# Minibinder design against a CBS domain-containing protein

The target is a CBS domain-containing protein from Methylococcales.

Target sequence: MLTKIKVSDYMSTTLVTFTESTNIFEAIKTMVKARITSAPVLNETGQIVGIFSERDCMNIAIDATYNQVMGGSVGEYMSSKVVSIKAESSILEVANRFNSSNIRSFPVYDDDGFVGMISRTDVLRAIAAF

Starting binder: GYARIRIRVRKNGRLRPITIISPVNDEEGREALQRAAAALVRRLRRDGSAEVTVEYLPPSLLQ

Folding the sequences together gives this model.
């Protein structure tokens, strides 16, 4: 049953996103207001080029304290290593990916590009609905 | 403020909605987001049709 449920059935398609030029303090405010722990960063060709996370927010807060950071862009602080999942993958496949890593959310792609994000909570919703 | 960009793409008979919410506080940020959204729409509608709406929201409406 979980092998027949697709990522695209449970992924989130309403996303907070940033661009590389987004001001870091505005990004932090947005993450706090939206109560999210990570967000994809898009380039001008619509591709995900990074993930901006709570860890990045903590690093910025530390930099601001010790180095008086007055500005900066999301592109300067984001993680540029993006690990993604295909939309046609099964929920079981994604559960295995979450179980074998510390990643909390994956960008989801299909043949035409980025289409959503899937989280550990989304997988749990699929399991609970089974 | 924020921009809410709703993209509704039909591909192979399926509706593929995606909504992007991003902070926009100056013209440069607005233009960068618009370019990224347009590129994403162009990529998504290669073998379908796409509808795009953009709303600019005050900070209090993020909920």
């Amino acid at each position: 049953m979980l092998t027949k449920i697709k990522v695209s059935d449970y992924m989130s398609t309403t996303l907070v996103t940033f661009t590389e030029s987004t001001n870091i303090f505005e990004a932090i405010k947005t993450m706090v207001k939206a109560r999210i722990t990570s967000a994809p960063v898009l380039n001008e060709t619509g591709q995900i080029v990074g993930i901006f996370s709570e860890r990045d927010c903590m690093n910025i807060a530390i930099d601001a304290t010790y180095n008086q950071v007055m500005g900066g862009s999301v592109g300067e602080y984001m993680s540029s290593k993006v690990v993604s999942i295909k939309a046609e993958s099964s929920i079981l496949e994604v559960a295995n990916r979450f179980n074998s890593s510390n990643i909390r959310s994956f960008p989801v792609y299909d043949d035409d590009g980025f289409v959503g994000m899937i989280s550990r909570t989304d997988v749990l919703r699929a399991i609970a609905a089974f | 403020g924020y921009a809410r960009i709703r993209i509704r793409v039909r591909k192979n008979g399926r509706l593929r909605p995606i909504t992007i919410i991003s902070p926009v506080n100056d013209e440069e940020g607005r233009e960068a987001l618009q370019r990224a959204a347009a590129a994403l729409v162009r990529r998504l509608r290669r073998d379908g049709s796409a509808e795009v709406t953009v709303e600019y929201l005050p900070p209090s409406l993020l909920q």

All structures and outcomes here are computed predictions about the binding interface, not measurements.

## Trial 1: P17E

Introduced into this binder, P17E is a predicted setback for binding. Binder P17, on strand 2, only grazes target T13, and the glutamate variant cannot be placed reliably on the target. So small a contact does not explain the loss. The starting binder remains the working design.

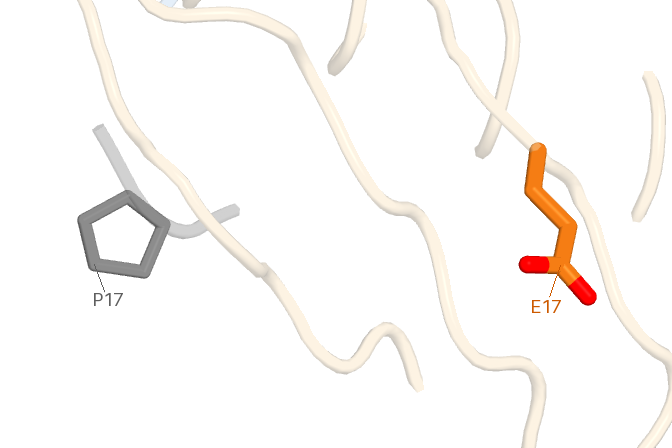
P17E overlaid on the earlier pose, with the old side chain gray and the new one orange; target residues, blue in close-ups, are too distant to appear here. Here and below, any dashes link polar atoms that lie close in one sampled model; the text goes by what most predictions agree on, which may be fewer bonds.

## Trial 2: N25A

The binding outlook for N25A is predicted to be strongly positive. Binder N25, in a loop, hydrogen-bonds to target E26 and rests against it; alanine keeps only the packing. Elsewhere, binder L44 gains contact with target G113, and binder D47 no longer sits near the like charge of target D112. The smaller residue may let the whole binder settle more favorably. N25A enters the working design.

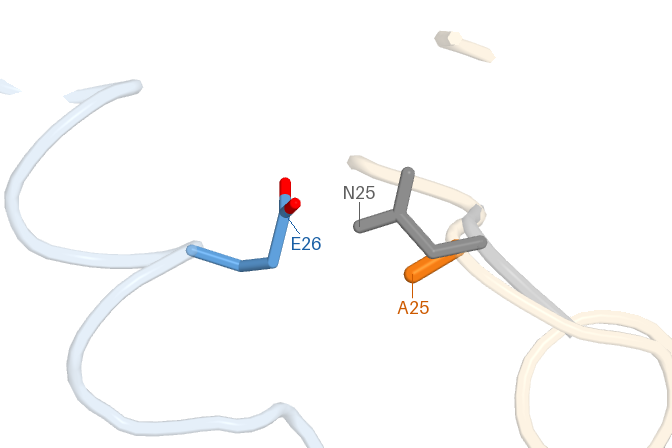
N25A beside target E26.

## Trial 3: R16S/A25L/L40A

R16S/A25L/L40A is expected to weaken the complex greatly, and no dependable bound model emerges. Serine cannot make the salt bridges from binder R16 to target D110 and D112, alanine lacks the bulk that binder L40 sets against target F114, and leucine enlarges the residue next to target E26. Any of these could contribute, and none is kept.

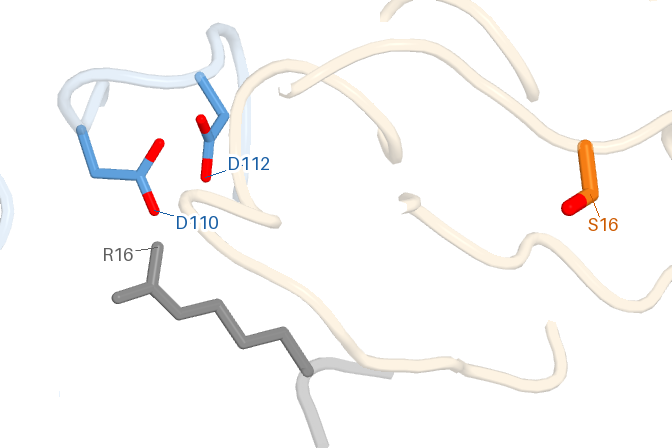
R16S overlaid on the earlier pose, with target D110 and D112.

## Trial 4: I18L/A32E/L33V/L44A

I18L/A32E/L33V/L44A leaves the binder's predicted hold looser than that of the working design. On strand 2, binder L18 keeps target F114 but trades V115 for T13. On helix 1, binder E32 hydrogen-bonds to target T19 and S21 while approaching the negative charge of target E44. Binder V33 loses a faint contact with target T19, and A44 gives up the packing on target D112 and G113. The losses may outweigh the new bonds, and the set is dropped.

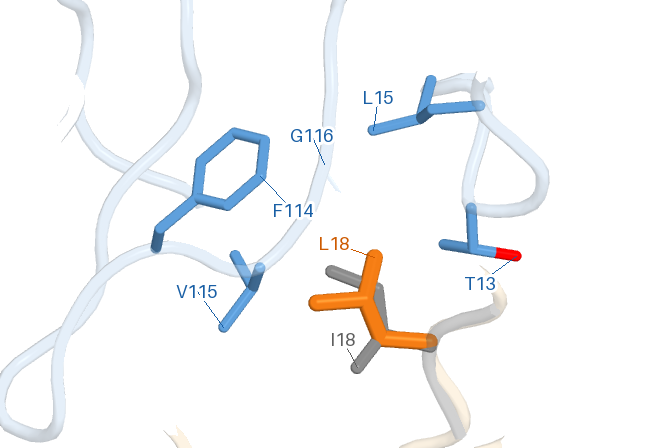
I18L among target T13, L15, F114, V115 and G116.

## Trial 5: P23Q/A32N/R35N

Next to the working design, the P23Q/A32N/R35N variant is predicted to bind far worse. It removes binder P23, which lies against target F18, and binder R35, which forms a salt bridge with target E44, along with the lightly engaged A32. Neutral amides seem poor substitutes for a nonpolar ring and a positive charge, although the variant's placement is too uncertain to confirm this. The working design stands.

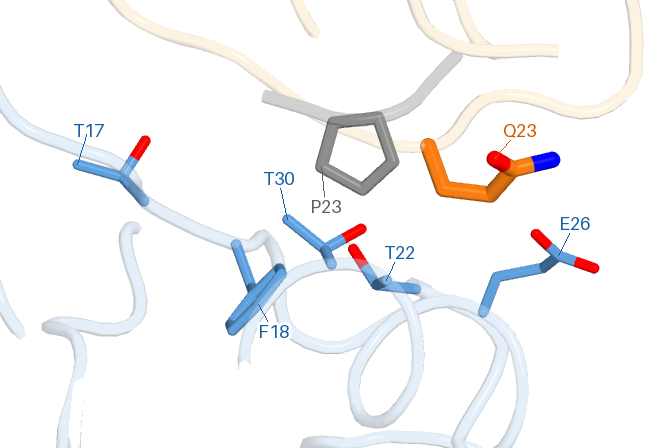
P23Q with target T17, F18, T22, E26 and T30.

## Trial 6: A32F/L33I/R35K

A32F/L33I/R35K sharply weakens predicted binding. Binder F32 lies across target T19, N43 and E44, but K35 only brushes target E44, where arginine makes a salt bridge, and binder I33 has no lasting contact. Binder A36 gains a backbone hydrogen bond to target E44, while binder R16 and I18 lose target D112 and F114, respectively. The helix may be shifting at the expense of strand 2. The mutations are discarded.

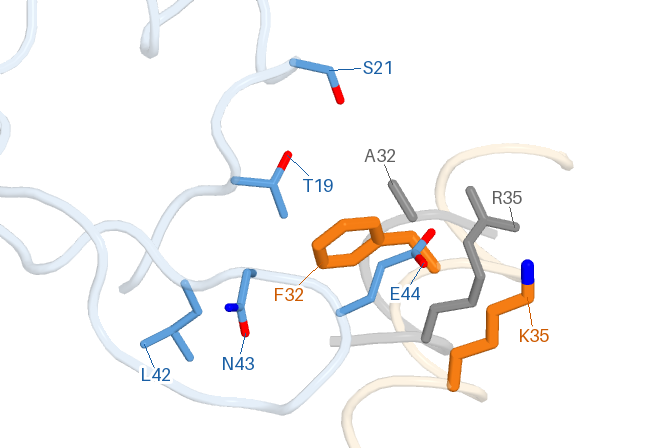
A32F and R35K with target T19, S21, L42, N43 and E44.

## Trial 7: K11R/R35P/S60D/Q63F

In this binder, K11R/R35P/S60D/Q63F is a large predicted setback, with no trustworthy bound arrangement. Arginine could in principle preserve the salt bridge from binder K11 to target D112, and binder S60 and Q63 make little or no contact. R35P is a plausible cause, since it removes the bridge to target E44 and puts proline in a helix, but it is not tested alone. Nothing carries forward.

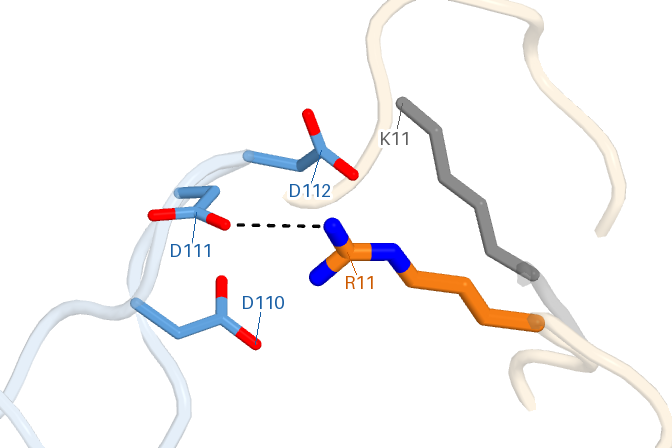
K11R near target D110, D111 and D112.

## Trial 8: A32E

For A32E alone, the computed binding outlook is negative. Binder A32 skims target T19, S21 and E44, whereas glutamate packs against T19 and hydrogen-bonds to S21. However, binder A25 loses target E26 and binder L44 loses target G113, so the local gain appears to carry a cost elsewhere. The working design is unchanged.

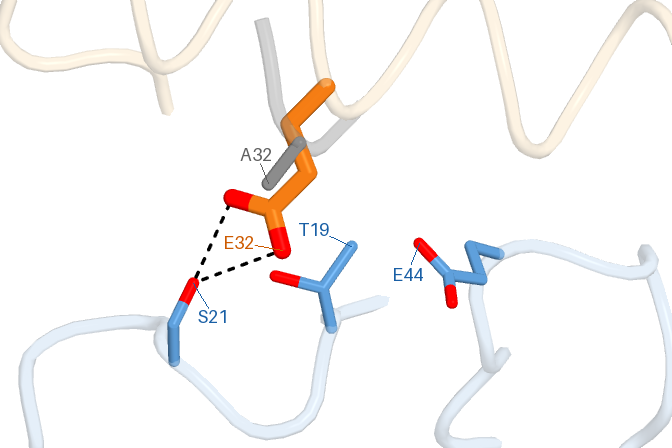
A32E with target T19, S21 and E44.

## Trial 9: P17E/I18L/A32E/L33V

P17E/I18L/A32E/L33V is expected to strengthen the complex. The backbone of binder E17 hydrogen-bonds to target T13, and binder L18 nestles against target T13, L15 and F114. Binder E32 contacts target T19 and the like-charged E44 and bonds to target S21, while V33 stays marginal. Binder S22 also gains a hydrogen bond to target T17, and binder P23 reaches target T30, though binder Y2 and R16 lose their bonds to target T30 and D112, respectively.

P17E and A32E each fare worse alone, so the benefit seems to depend on the combination. The set differs from trial 4 in both adding P17E and retaining binder L44, and either could matter. All four mutations join the working design.

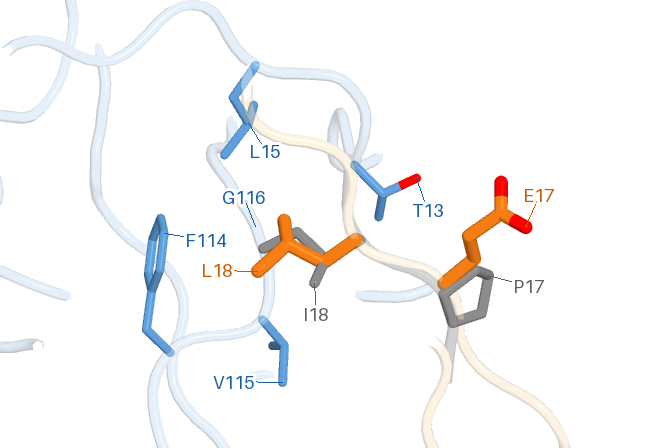
I18L and P17E with target T13, L15, F114, V115 and G116.

## Trial 10: K11D/R16K/E17D/L40W

K11D/R16K/E17D/L40W leaves the modelled hold on the target much looser, and the binder's position is unresolved. K11D turns a salt-bridge partner of target D112 into a like charge, and L40W may crowd target F114. R16K and E17D are milder changes, near target S8 and M11 and target T13, respectively. Their effects cannot be separated, and all are dropped.

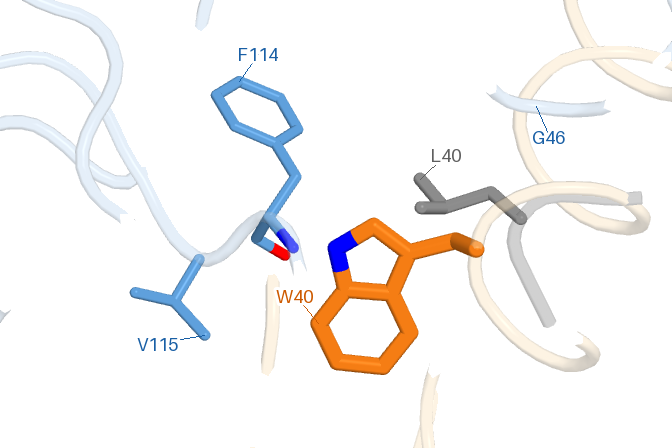
L40W overlaid on the earlier pose, with target G46, F114 and V115.

## Trial 11: I20L/I21M/E32D

Compared with the working design, I20L/I21M/E32D is predicted to bind far worse, and yields no reliable complex. Binder I20 rests on target T17, and the backbone of binder I21 pairs with target L15 and T17. Replacing two strand-favoring isoleucines may loosen that pairing, while aspartate may be too short to reach target S21 as binder E32 does. The variant is set aside.

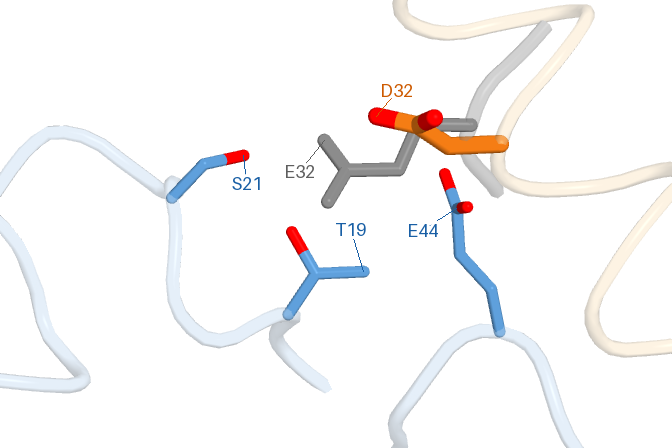
E32D overlaid on the earlier pose, with target T19, S21 and E44.

## Trial 12: I20L

I20L by itself weakens predicted binding. Leucine keeps the contact with target T17 and adds target L15, and binder Y2 and L62 regain contacts with target T30 and K33, respectively. Against that, binder E17 loses its backbone bond to target T13 and binder P23 leaves target T30, suggesting a poorer fit at both ends of strand 2. The mutation is not adopted here.

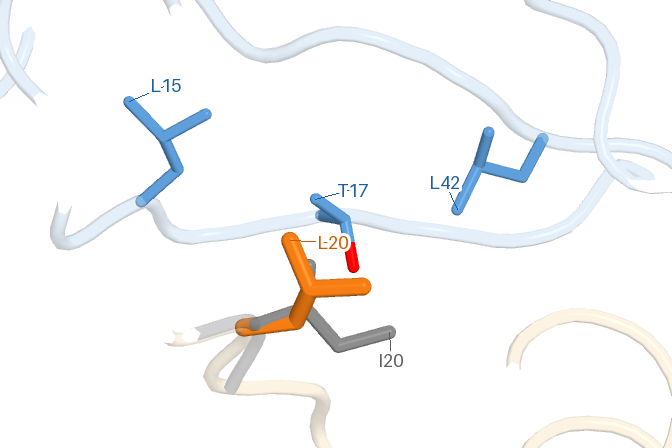
I20L with target L15, T17 and L42.

## Trial 13: E17D/L18W/E32D

Introduced together, E17D/L18W/E32D is a major setback for predicted binding, with no clear docking arrangement. Tryptophan may be too large for the space binder L18 fills between target T13, L15 and F114. The aspartates also shorten the binder residues beside target T13 and S21, so the cause is uncertain. The working design stays as it is.

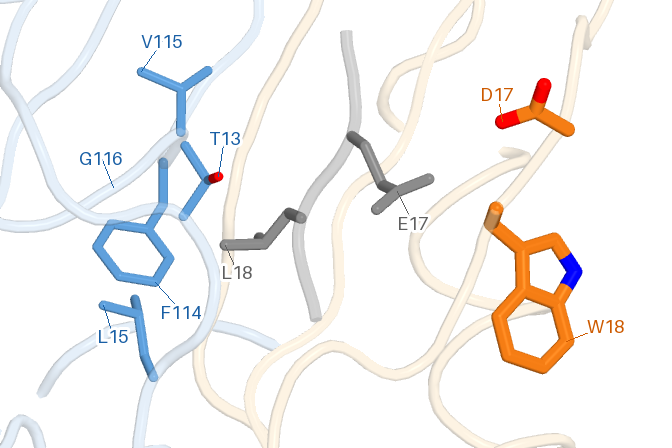
L18W and E17D overlaid on the earlier pose, with target T13, L15, F114, V115 and G116.

## Trial 14: S22A

The predicted binding outlook for S22A is roughly neutral. Binder S22 hydrogen-bonds to both the backbone and side chain of target T17, which alanine merely grazes. These bonds apparently add little, perhaps because water satisfies the same groups about as well. The working design keeps serine at this step.

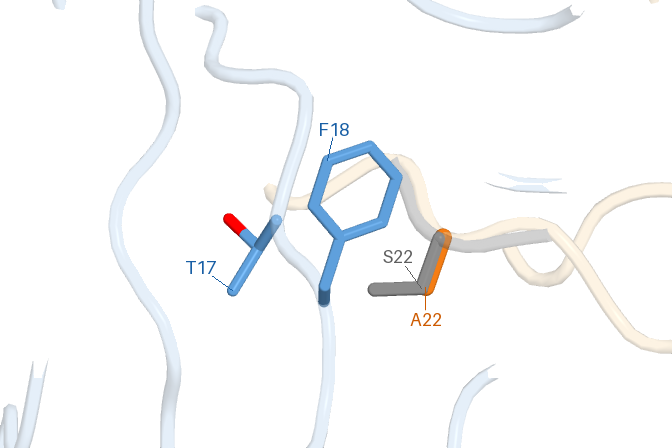
S22A beside target T17 and F18.

## Trial 15: S22Y/E32D/A39R

S22Y/E32D/A39R is expected to weaken the complex severely, and its geometry cannot be modelled with confidence. Two small binder residues, S22 at target T17 and A39 at target T45, become bulky ones that may not fit. E32D again shortens the side chain that reaches target S21, but is not isolated. None is retained.

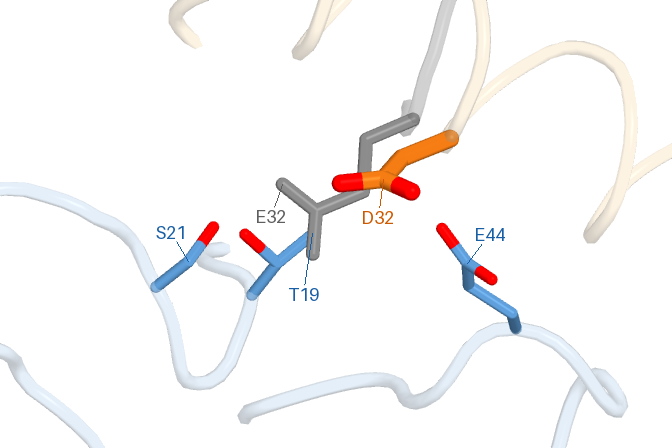
E32D placed on the earlier pose, near target T19, S21 and E44.

## Trial 16: V9I/I20L/S22A

Next to the working design, the V9I/I20L/S22A variant is predicted to bind better. On strand 1, binder I9 just reaches target V115, where valine has no stable contact. Binder L20 packs against target L15 instead of T17, A22 gives up the hydrogen bonds to target T17, and binder A36 gains contact with target L42.

Alone, I20L is unfavorable and S22A neutral, and V9I is untested singly. Together they may improve the nonpolar fit, and all three are carried forward.

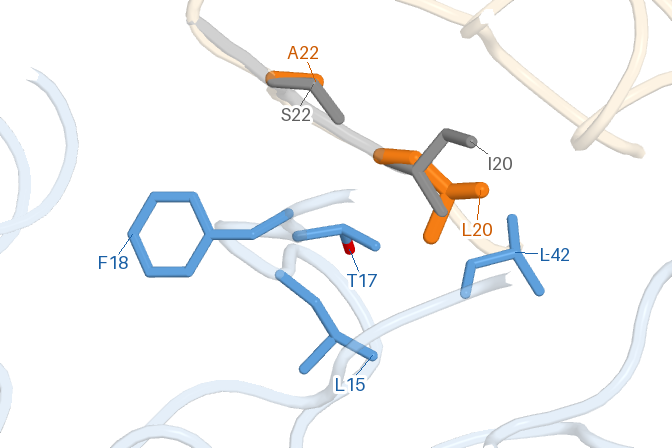
I20L and S22A with target L15, T17, F18 and L42.

## Trial 17: L40I

L40I greatly weakens predicted binding, leaving no credible bound model. Binder L40 leans on target F114 from helix 1. Isoleucine is the same size but branches closer to the backbone, which may spoil that fit or suit the helix less well. Leucine stays.

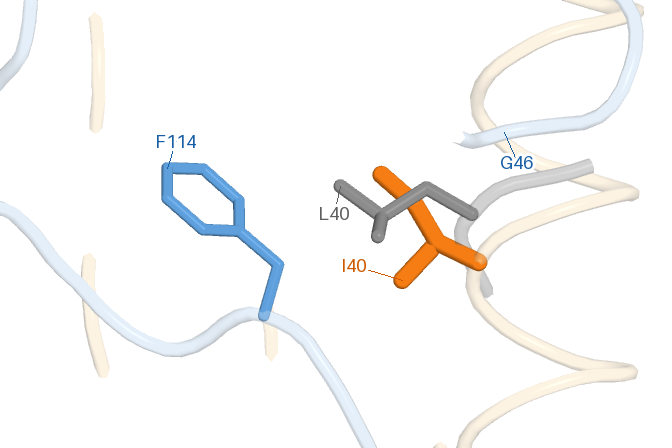
L40I overlaid on the earlier pose, with target G46 and F114.

## The final design

The best design comes from trial 16 and carries V9I/P17E/I18L/I20L/S22A/N25A/A32E/L33V. It is predicted to bind far better than the starting binder, and its interface is modelled with confidence.

Final binder: GYARIRIRIRKNGRLRELTLIAPVADEEGREEVQRAAAALVRRLRRDGSAEVTVEYLPPSLLQ

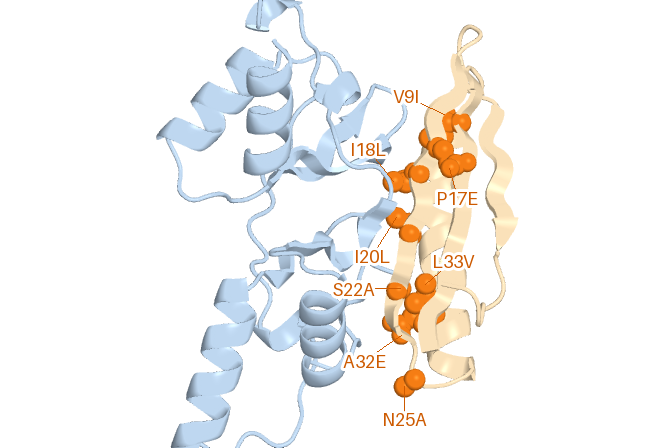
The final complex, with the target pale blue, the binder pale orange and side chains that differ from the start as orange spheres.

## What this target wants from a binder

The predictions favor a binder strand that pairs with the target's backbone: binder T19 with target T13 and L15, and binder I21 with target L15 and T17. Around this pairing they favor moderately sized nonpolar side chains, with binder L18 and L40 on target F114, L20 on target L15, P23 on target F18 and T30, and L44 on target D112 and G113. Leucine at binder position 40 has direct support, since even isoleucine fares far worse. So does alanine in place of asparagine at position 25, whereas the hydroxyl at position 22 looks dispensable.

The favored design keeps positive charges opposite the target's acids, with binder K11, R16 and R35 meeting target D112, D110 and E44, respectively. It also keeps small helix residues, A36 and A39, against target L42 and T45. Glutamate at binder positions 17 and 32 and leucine at 20 are favored only in combination with other mutations.

The predictions disfavor sets that remove those salt bridges, put proline in the helix, shorten binder E32 to aspartate, or place very bulky residues at binder positions 18, 22, 32, 39 or 40. These warnings all come from grouped mutations, so each is less certain on its own.